# Side-chain swaps in a nanobody modelled against a YdhG-like protein

The target was a YdhG-like domain-containing protein from Alphaproteobacteria, with the sequence: MGKSQTVEEFLSALSHRRIDDIRALRRILLGVDPGVSERIKWNAPSFCWAGDDRITMRLHPGDRLELILHRGVKTKDASTFRFVDPTGRIEWAAPDRGVVRINDPEADIEELVALAKAWFAATA

The starting binder was a nanobody (VHH), with the sequence: QVQLQESGGGLVQAGGSLRLSCAASGSITNSFVMGWYRQAPGKQRELVAVITLTFILYADSVKGRFTISRDNAKNTVYLQMDSLRPEDTAVYYCNAYDLTNLSDNYWGQGTQVTVSS

This is the structural model for those sequences.
Amino acid sequence: MGKSQTVEEFLSALSHRRIDDIRALRRILLGVDPGVSERIKWNAPSFCWAGDDRITMRLHPGDRLELILHRGVKTKDASTFRFVDPTGRIEWAAPDRGVVRINDPEADIEELVALAKAWFAATA
Amino acid sequence: QVQLQESGGGLVQAGGSLRLSCAASGSITNSFVMGWYRQAPGKQRELVAVITLTFILYADSVKGRFTISRDNAKNTVYLQMDSLRPEDTAVYYCNAYDLTNLSDNYWGQGTQVTVSS
């Protein structure tokens, strides 16, 4: 379909107990803004804003389902980066890199949409 | 199924105020995330404000100056814009996103806001 594996091709081949939750989460994140695109990065679905990765799933080991909030592969200067977490759910590894554990994406959909909109806006 | 129509844009001097309205043709329920975005010439469309059932979010550039609100009985979302600056000049777009049906992501046609110095 393209020059690399599509997200749909990846998901169709994926053996993961939470595949239905993964597909729901994908739909939620793609719908956040028409400017969001998707690709496979680091062996997982990744959601891009303005051509750079910003939210990437973490699916392993086991039945793990998390979102990694980040500003792309290369380290950027975070000394002036500020983000107010609207949900209180982010576990921070750095001022501009965090983890959100996903239990039920459809039950959490309002929070996830708000968080994704805020993160894309902050990292634009 | 839902059509959005913005109104209230126009020309205003810096320091002035405008109130934008976004009227919906169908029912806007609590499942909808409503938002205002703006696009200046040659720039990417950017988030201005979002209102959900439990959250209100503002872009840093407008925080303290703009207020989003919604009136579900009138099927209308508002953006009160105070202390306007020339850099607020843009086309402002209303957005409605149905959390219960994720293919339902609606955009208005936009309303021009021009802030003169």
């Amino acid at each position: 379909m393209g020059k690399s594996q599509t997200v749909e091709e990846f998901l169709s081949a994926l053996s993961h107990r939470r595949i239905d939750d993964i597909r729901a989460l994908r739909r939620i994140l793609l719908g956040v803004d028409p400017g969001v695109s998707e690709r496979i990065k680091w062996n997982a679905p990744s959601f891009c804003w303005a051509g750079d990765d910003r939210i990437t799933m973490r699916l392993h080991p086991g039945d793990r389902l998390e979102l990694i909030l980040h500003r792309g592969v290369k380290t950027k200067d975070a000394s002036t980066f500020r983000f107010v977490d609207p949900t209180g759910r982010i576990e921070w590894a750095a001022p501009d890199r965090g983890v959100v554990r996903i239990n039920d994406p459809e039950a959490d959909i309002e929070e996830l949409v708000a968080l994704a909109k805020a993160w894309f806006a902050a990292t634009a | 199924q839902v059509q959005l129509q913005e109104s209230g844009g126009g020309l205003v001097q810096a320091g002035g105020s405008l109130r934008l309205s976004c009227a919906a043709s169908g029912s806007i329920t609590n499942s909808f995330v409503m938002g205002w975005y703006r696009q200046a010439p040659g720039k990417q469309r950017e988030l201005v404000a979002v209102i959900t059932l439990t959250f209100i979010l503002y872009a840093d550039s407008v925080k303290g100056r703009f207020t989003i609100s919604r009136d579900n009985a009138k099927n209308t979302v508002y953006l009160q814009m105070d202390s306007l600056r020339p850099e607020d000049t843009a086309v402002y777009y209303c957005n409605a996103y149905d959390l219960t049906n994720l293919s339902d992501n609606y955009w208005g046609q936009g309303t021009q806001v021009t802030v003169s110095s």

The site comprised two helical stretches of the target, R27 to V32 and I109 to A121, together with W49 on a strand and loop residues including D33, P34, P86 and T87. Numbering is sequential along each chain and follows no antibody scheme. All structures and binding outcomes were computer predictions, and none was measured. Each round compared a variant with the incumbent, the best design up to that point.

## 1. Y to L at position 97

The first round swapped Y to L at position 97, in CDR3, and gave a predicted tighter binder that became the incumbent. Tyrosine had hydrogen-bonded to the backbone of target I28 and rested against G31, V32 and V113. Leucine only grazed those last three and target K117, while binder L102, N105 and W107 also lost contacts. The contacts did not explain the gain.

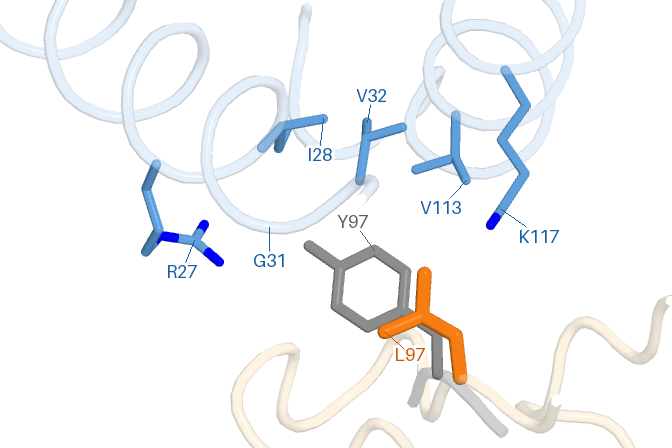
Y to L at position 97, with the old side chain in gray, the new in orange, and target residues including I28, G31, V32 and V113 in blue. Only one of the repeated predictions is pictured each time, with dashes for its possible hydrogen bonds; the text follows the consensus of the predictions, so the two can differ.

## 2. F to A at position 55

With F to A at position 55, in CDR2, predicted binding moved downward. The ring had lain against target E110 and E111, whereas alanine kept no lasting contact. A methyl group was probably too short to reach the helix.

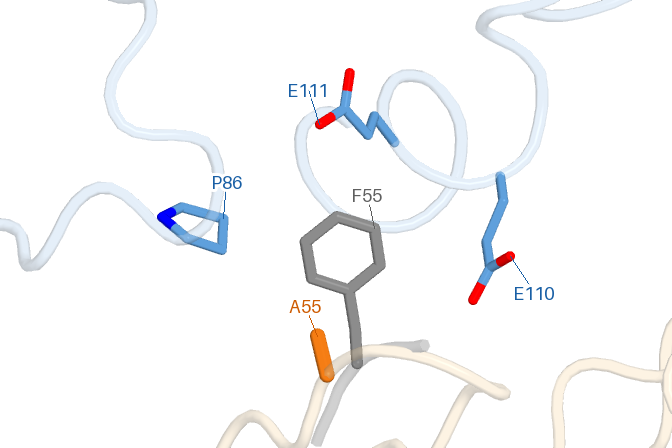
F to A at position 55, beside target P86, E110 and E111.

## 3. N to Y at position 105

For N to Y at position 105, in CDR3, the computed verdict was a loss. Asparagine had merely brushed target G31 to P34. Tyrosine lay against target V32, D33 and P34 and hydrogen-bonded to D33, K117 and the V32 backbone. These richer contacts left the loss unexplained, and they showed that added interactions need not improve a design.

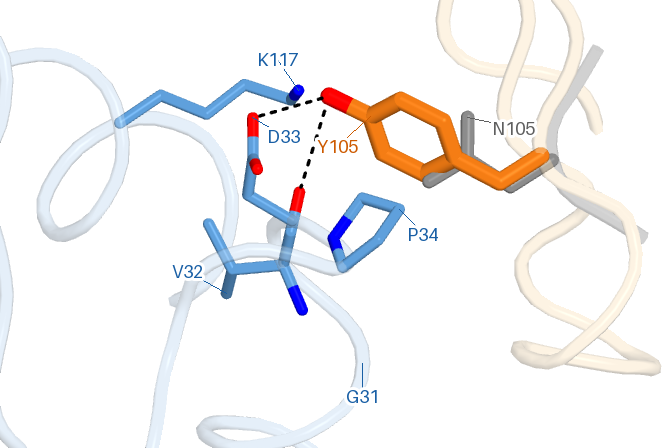
N to Y at position 105, beside target V32, D33, P34 and K117.

## 4. T to V at position 54 and L to N at position 57

Pairing T to V at position 54 with L to N at position 57, both in CDR2, was predicted to impair binding severely. Binder T54 had hydrogen-bonded to target E110 through its side chain and backbone, and L57 had sat against target P86 and A118. The variant could not be placed reliably on the target. It had lost both a hydroxyl and a nonpolar side chain, and this round could not separate their effects.

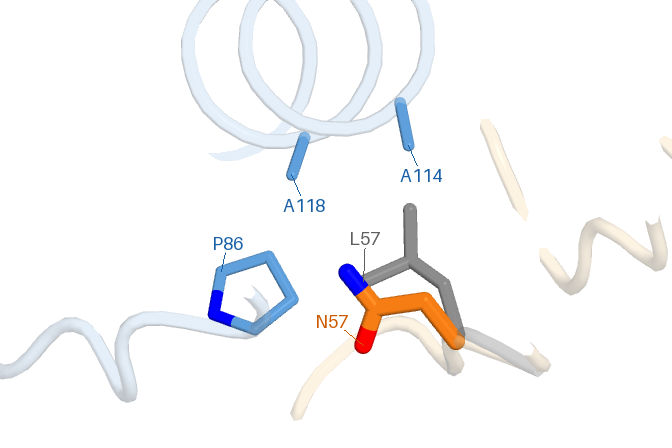
L to N at position 57, overlaid on the incumbent's pose near target P86, A114 and A118.

## 5. L to K at position 97

After L to K at position 97, the binder was expected to show a large loss in affinity. Leucine had lightly touched target G31, V32, V113 and K117, but lysine yielded no trustworthy complex. A positive charge was plausibly unwelcome in a largely nonpolar spot beside the target's own lysine.

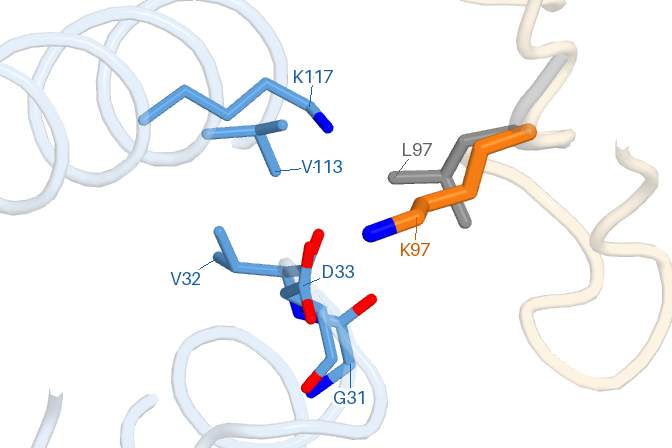
L to K at position 97, overlaid on the incumbent's pose near target G31, V32, V113 and K117.

## 6. T to V at position 54 and L to V at position 99

This round combined T to V at position 54 with L to V at position 99, in CDR3, and gave a predicted looser binder. V54 lost threonine's hydrogen bonds and scarcely reached target E110, while V99 kept leucine's contacts with target I109, E110 and V113. Binder T52 also lost its bond to E110, and binder L47 and L102 lost packing. Weaker bonding around E110 may have contributed, although neither swap was tested alone.

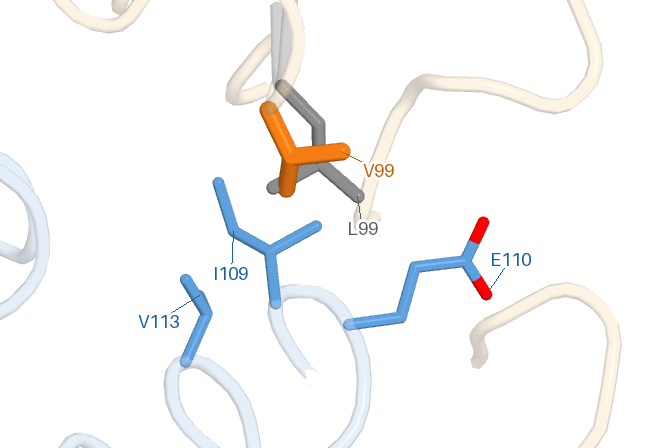
L to V at position 99, beside target I109, E110 and V113.

## 7. T to I at position 52 and L to S at position 53

With T to I at position 52 and L to S at position 53, predicted binding moved sharply upward, and both CDR2 swaps were carried forward. I52 gave up threonine's hydrogen bond to target E110 but packed along E110, V113 and A114. S53 both bonded to and rested against E110, where leucine had offered only a backbone bond. Binder T54 let go of E110, and W107 regained target P34.

The pair seemed to match nonpolar surface to the helix face while keeping a polar partner for the carboxylate, though the credit could not be divided.

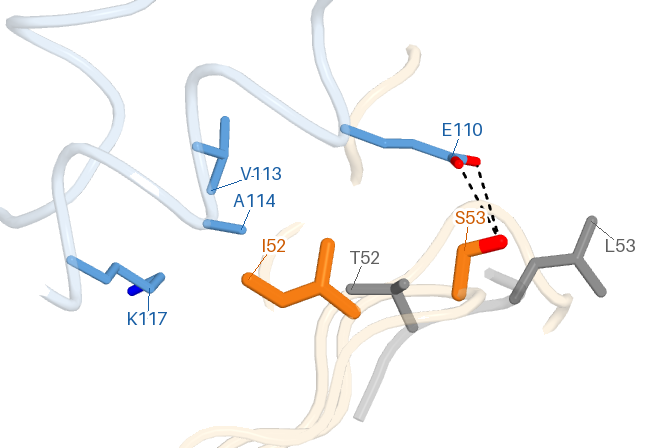
T to I at position 52 and L to S at position 53, beside target E110, V113, A114 and K117.

## 8. S to D at position 53

For S to D at position 53, the modelled verdict was a loss. Serine's hydrogen bond to target E110 gave way to a close approach of like charges, which probably repelled each other. Binder T54 recovered a bond to E110, but binder Q44, I52 and W107 each lost some packing.

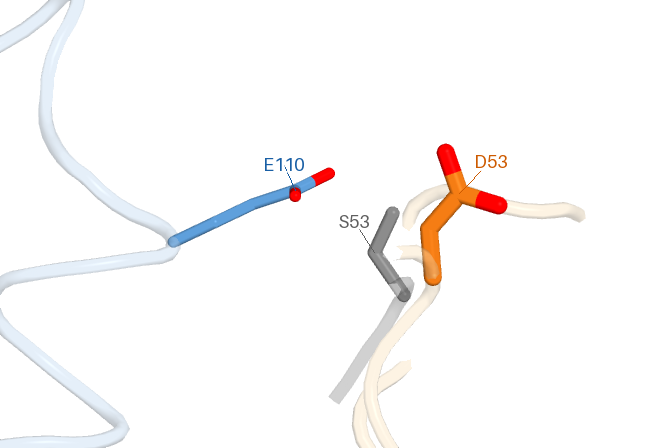
S to D at position 53, beside target E110.

## 9. F to Q at position 55

Swapping F to Q at position 55 was predicted to make little difference, so the incumbent stood. Phenylalanine had spanned target P86, T87, E110, E111 and A114, whereas glutamine kept only P86. Binder L57 and L99 also lost some packing, while L102 reached target G31. The contacts did not account for the tie, but the ring appeared dispensable here.

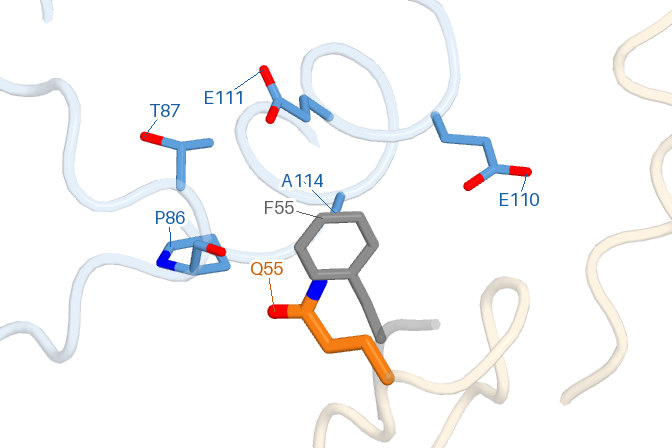
F to Q at position 55, beside target P86, T87, E110, E111 and A114.

## 10. L to D at position 57

After L to D at position 57, the expected affinity fell far below the incumbent's. Leucine had covered target P86, A114 and A118, and no dependable binding mode emerged with aspartate. Burying a carboxylate on this nonpolar patch was probably costly. That reading also fitted round 4, which included a polar asparagine here.

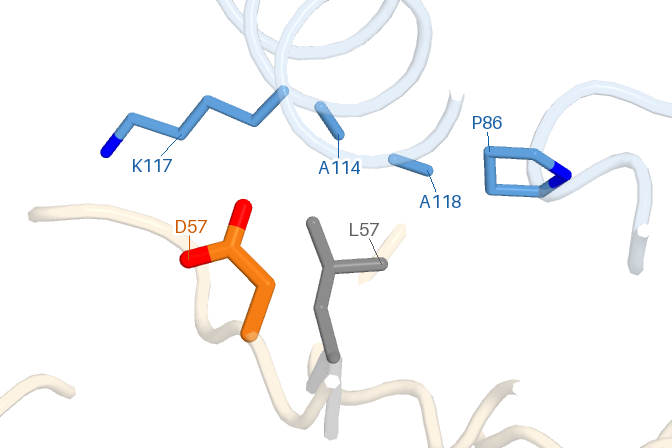
L to D at position 57, overlaid on the incumbent's pose near target P86, A114 and A118.

## 11. T to R at position 54

This round swapped T to R at position 54, and the resulting binder, modelled as tighter, became the incumbent. Threonine no longer held a steady contact in the preceding design, whereas arginine formed a salt bridge with target E111. Binder L57 also gained contact with target K117. The long, positive side chain apparently let an idle position reach a nearby acid.

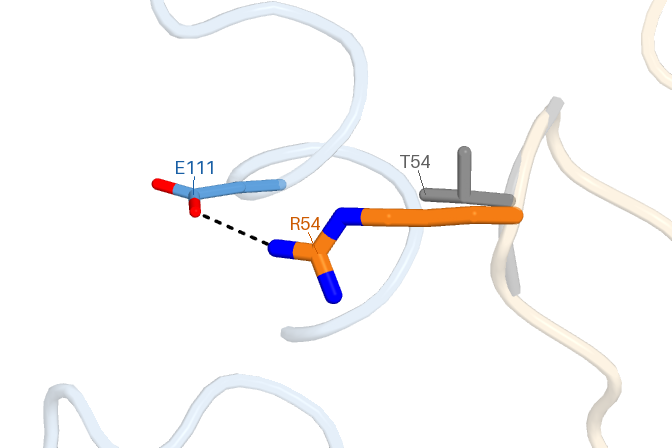
T to R at position 54, beside target E111.

## 12. I to V at position 52

For I to V at position 52, the computed verdict was neutral, and isoleucine stayed. Valine met the same target residues, E110, V113 and A114, while binder V50 replaced L57 against target K117. Either branched, nonpolar side chain seemed to suit this surface.

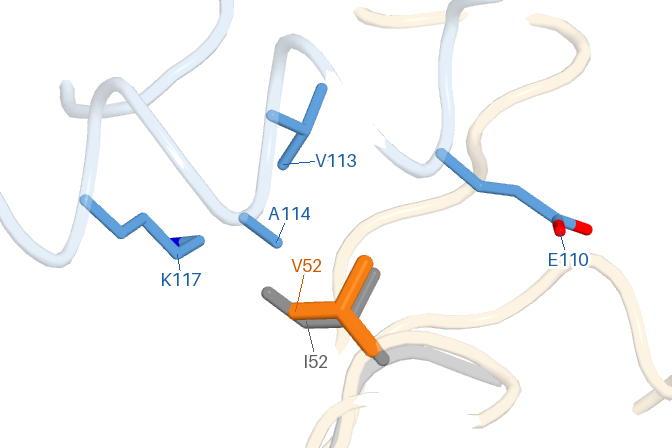
I to V at position 52, beside target E110, V113, A114 and K117.

## 13. L to S at position 99

Swapping L to S at position 99 was predicted to impair binding. Leucine's packing against target I109, E110 and V113 was exchanged for a hydrogen bond to E110, and binder W107 left target P34. The new bond probably did not repay the lost nonpolar coverage.

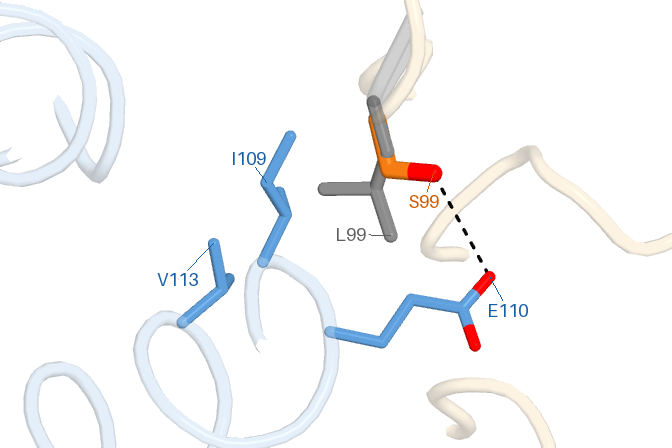
L to S at position 99, beside target I109, E110 and V113.

## 14. V to D at position 33

After V to D at position 33, in CDR1, the binder showed a large loss in predicted affinity. Valine had only skimmed target V113 and K117, yet the aspartate variant had no credible bound arrangement. Despite the nearby lysine, a charge may have been hard to accommodate beside V113, or may have disturbed the binder's own loops.

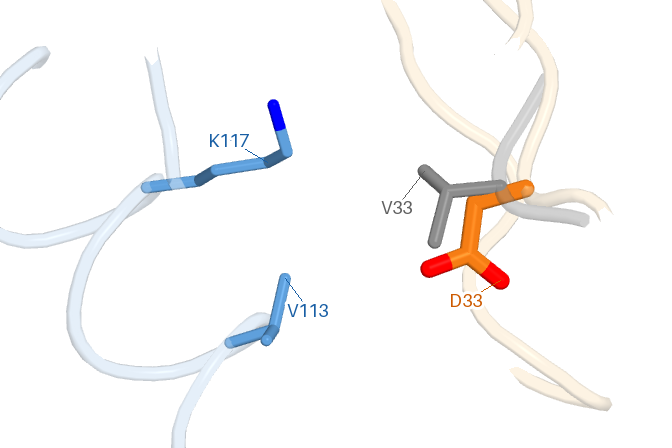
V to D at binder position 33, overlaid on the incumbent's pose near target V113 and K117.

## 15. S to N at position 53

This round swapped S to N at position 53 and gave a binder predicted to be about as tight as the incumbent, which was retained. Like serine, asparagine hydrogen-bonded to target E110 and lay against it. An amide could apparently stand in for the hydroxyl.

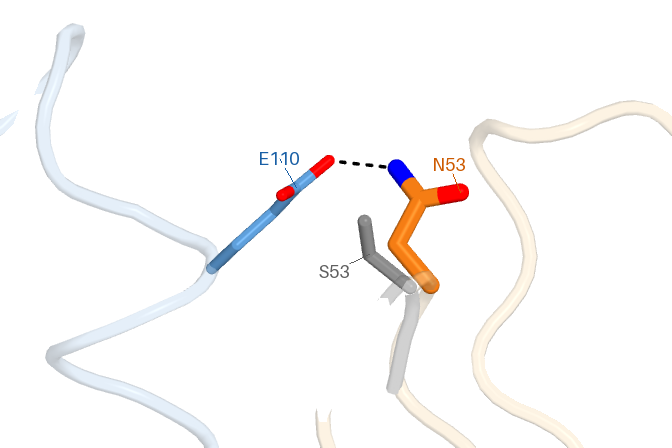
S to N at position 53, beside target E110.

## 16. S to T at position 53 and F to Y at position 55

With S to T at position 53 and F to Y at position 55, predicted binding stayed about level, and neither swap was kept. Threonine preserved the hydrogen bond to target E110, and tyrosine covered the same target residues as phenylalanine. Binder L47 and V50 gained packing while I52 and L57 lost some. The conservative pair seemed to preserve the essential chemistry.

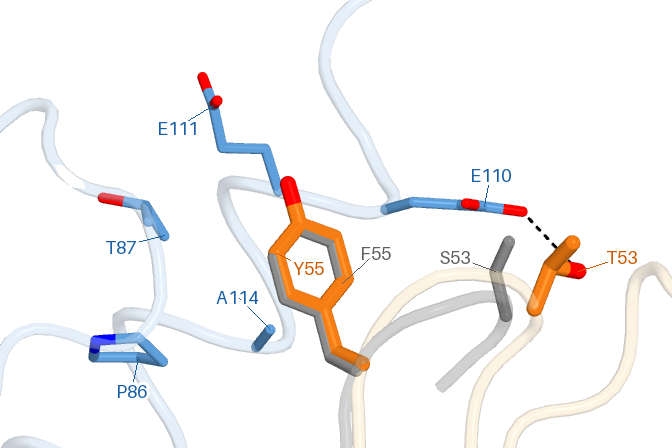
S to T at position 53 and F to Y at position 55, beside target P86, T87, E110, E111 and A114.

## The resulting design and the target's preferences

The best design was the incumbent from round 11, predicted to bind far better than the start. It carried I52, S53, R54 and L97, and its sequence was: QVQLQESGGGLVQAGGSLRLSCAASGSITNSFVMGWYRQAPGKQRELVAVIISRFILYADSVKGRFTISRDNAKNTVYLQMDSLRPEDTAVYYCNALDLTNLSDNYWGQGTQVTVSS

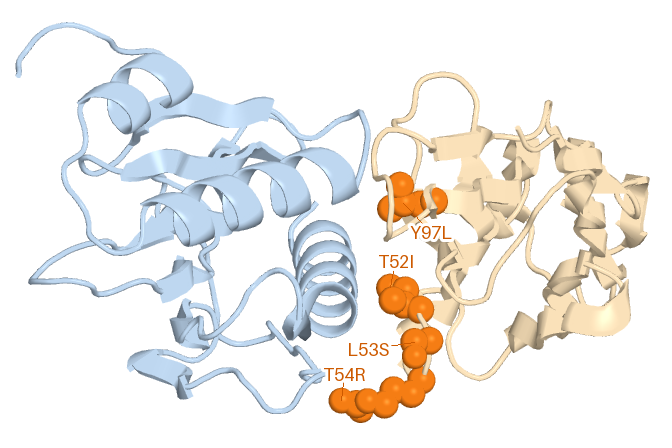
The whole final complex, with the target in pale blue, the binder in pale orange, and side chains that differ from the start as orange spheres.

In this confidently modelled interface, CDR2 and L99 held the target helix running from I109. Binder L102 touched target I28. From the framework, Y37 and L47 met target K117, R45 formed a salt bridge with target D33, and W107 lay against target P34.

The predictions favored nonpolar side chains over the target's I109, V113, A114, A118 and P86: isoleucine or valine at binder position 52, and leucine at 57 and 99. Beside the target's acids, they favored a neutral hydrogen-bond donor at 53 for E110 and arginine at 54 for E111. Position 55 accepted phenylalanine, glutamine or, alongside T53, tyrosine, and leucine was the best residue tried at 97.

They disfavored alanine at binder position 55, serine at 99, tyrosine at 105 and an acid at 53. The single swaps they penalized most put a charge in place of a nonpolar residue at 33, 57 or 97, even where that residue had made only light contact with the target.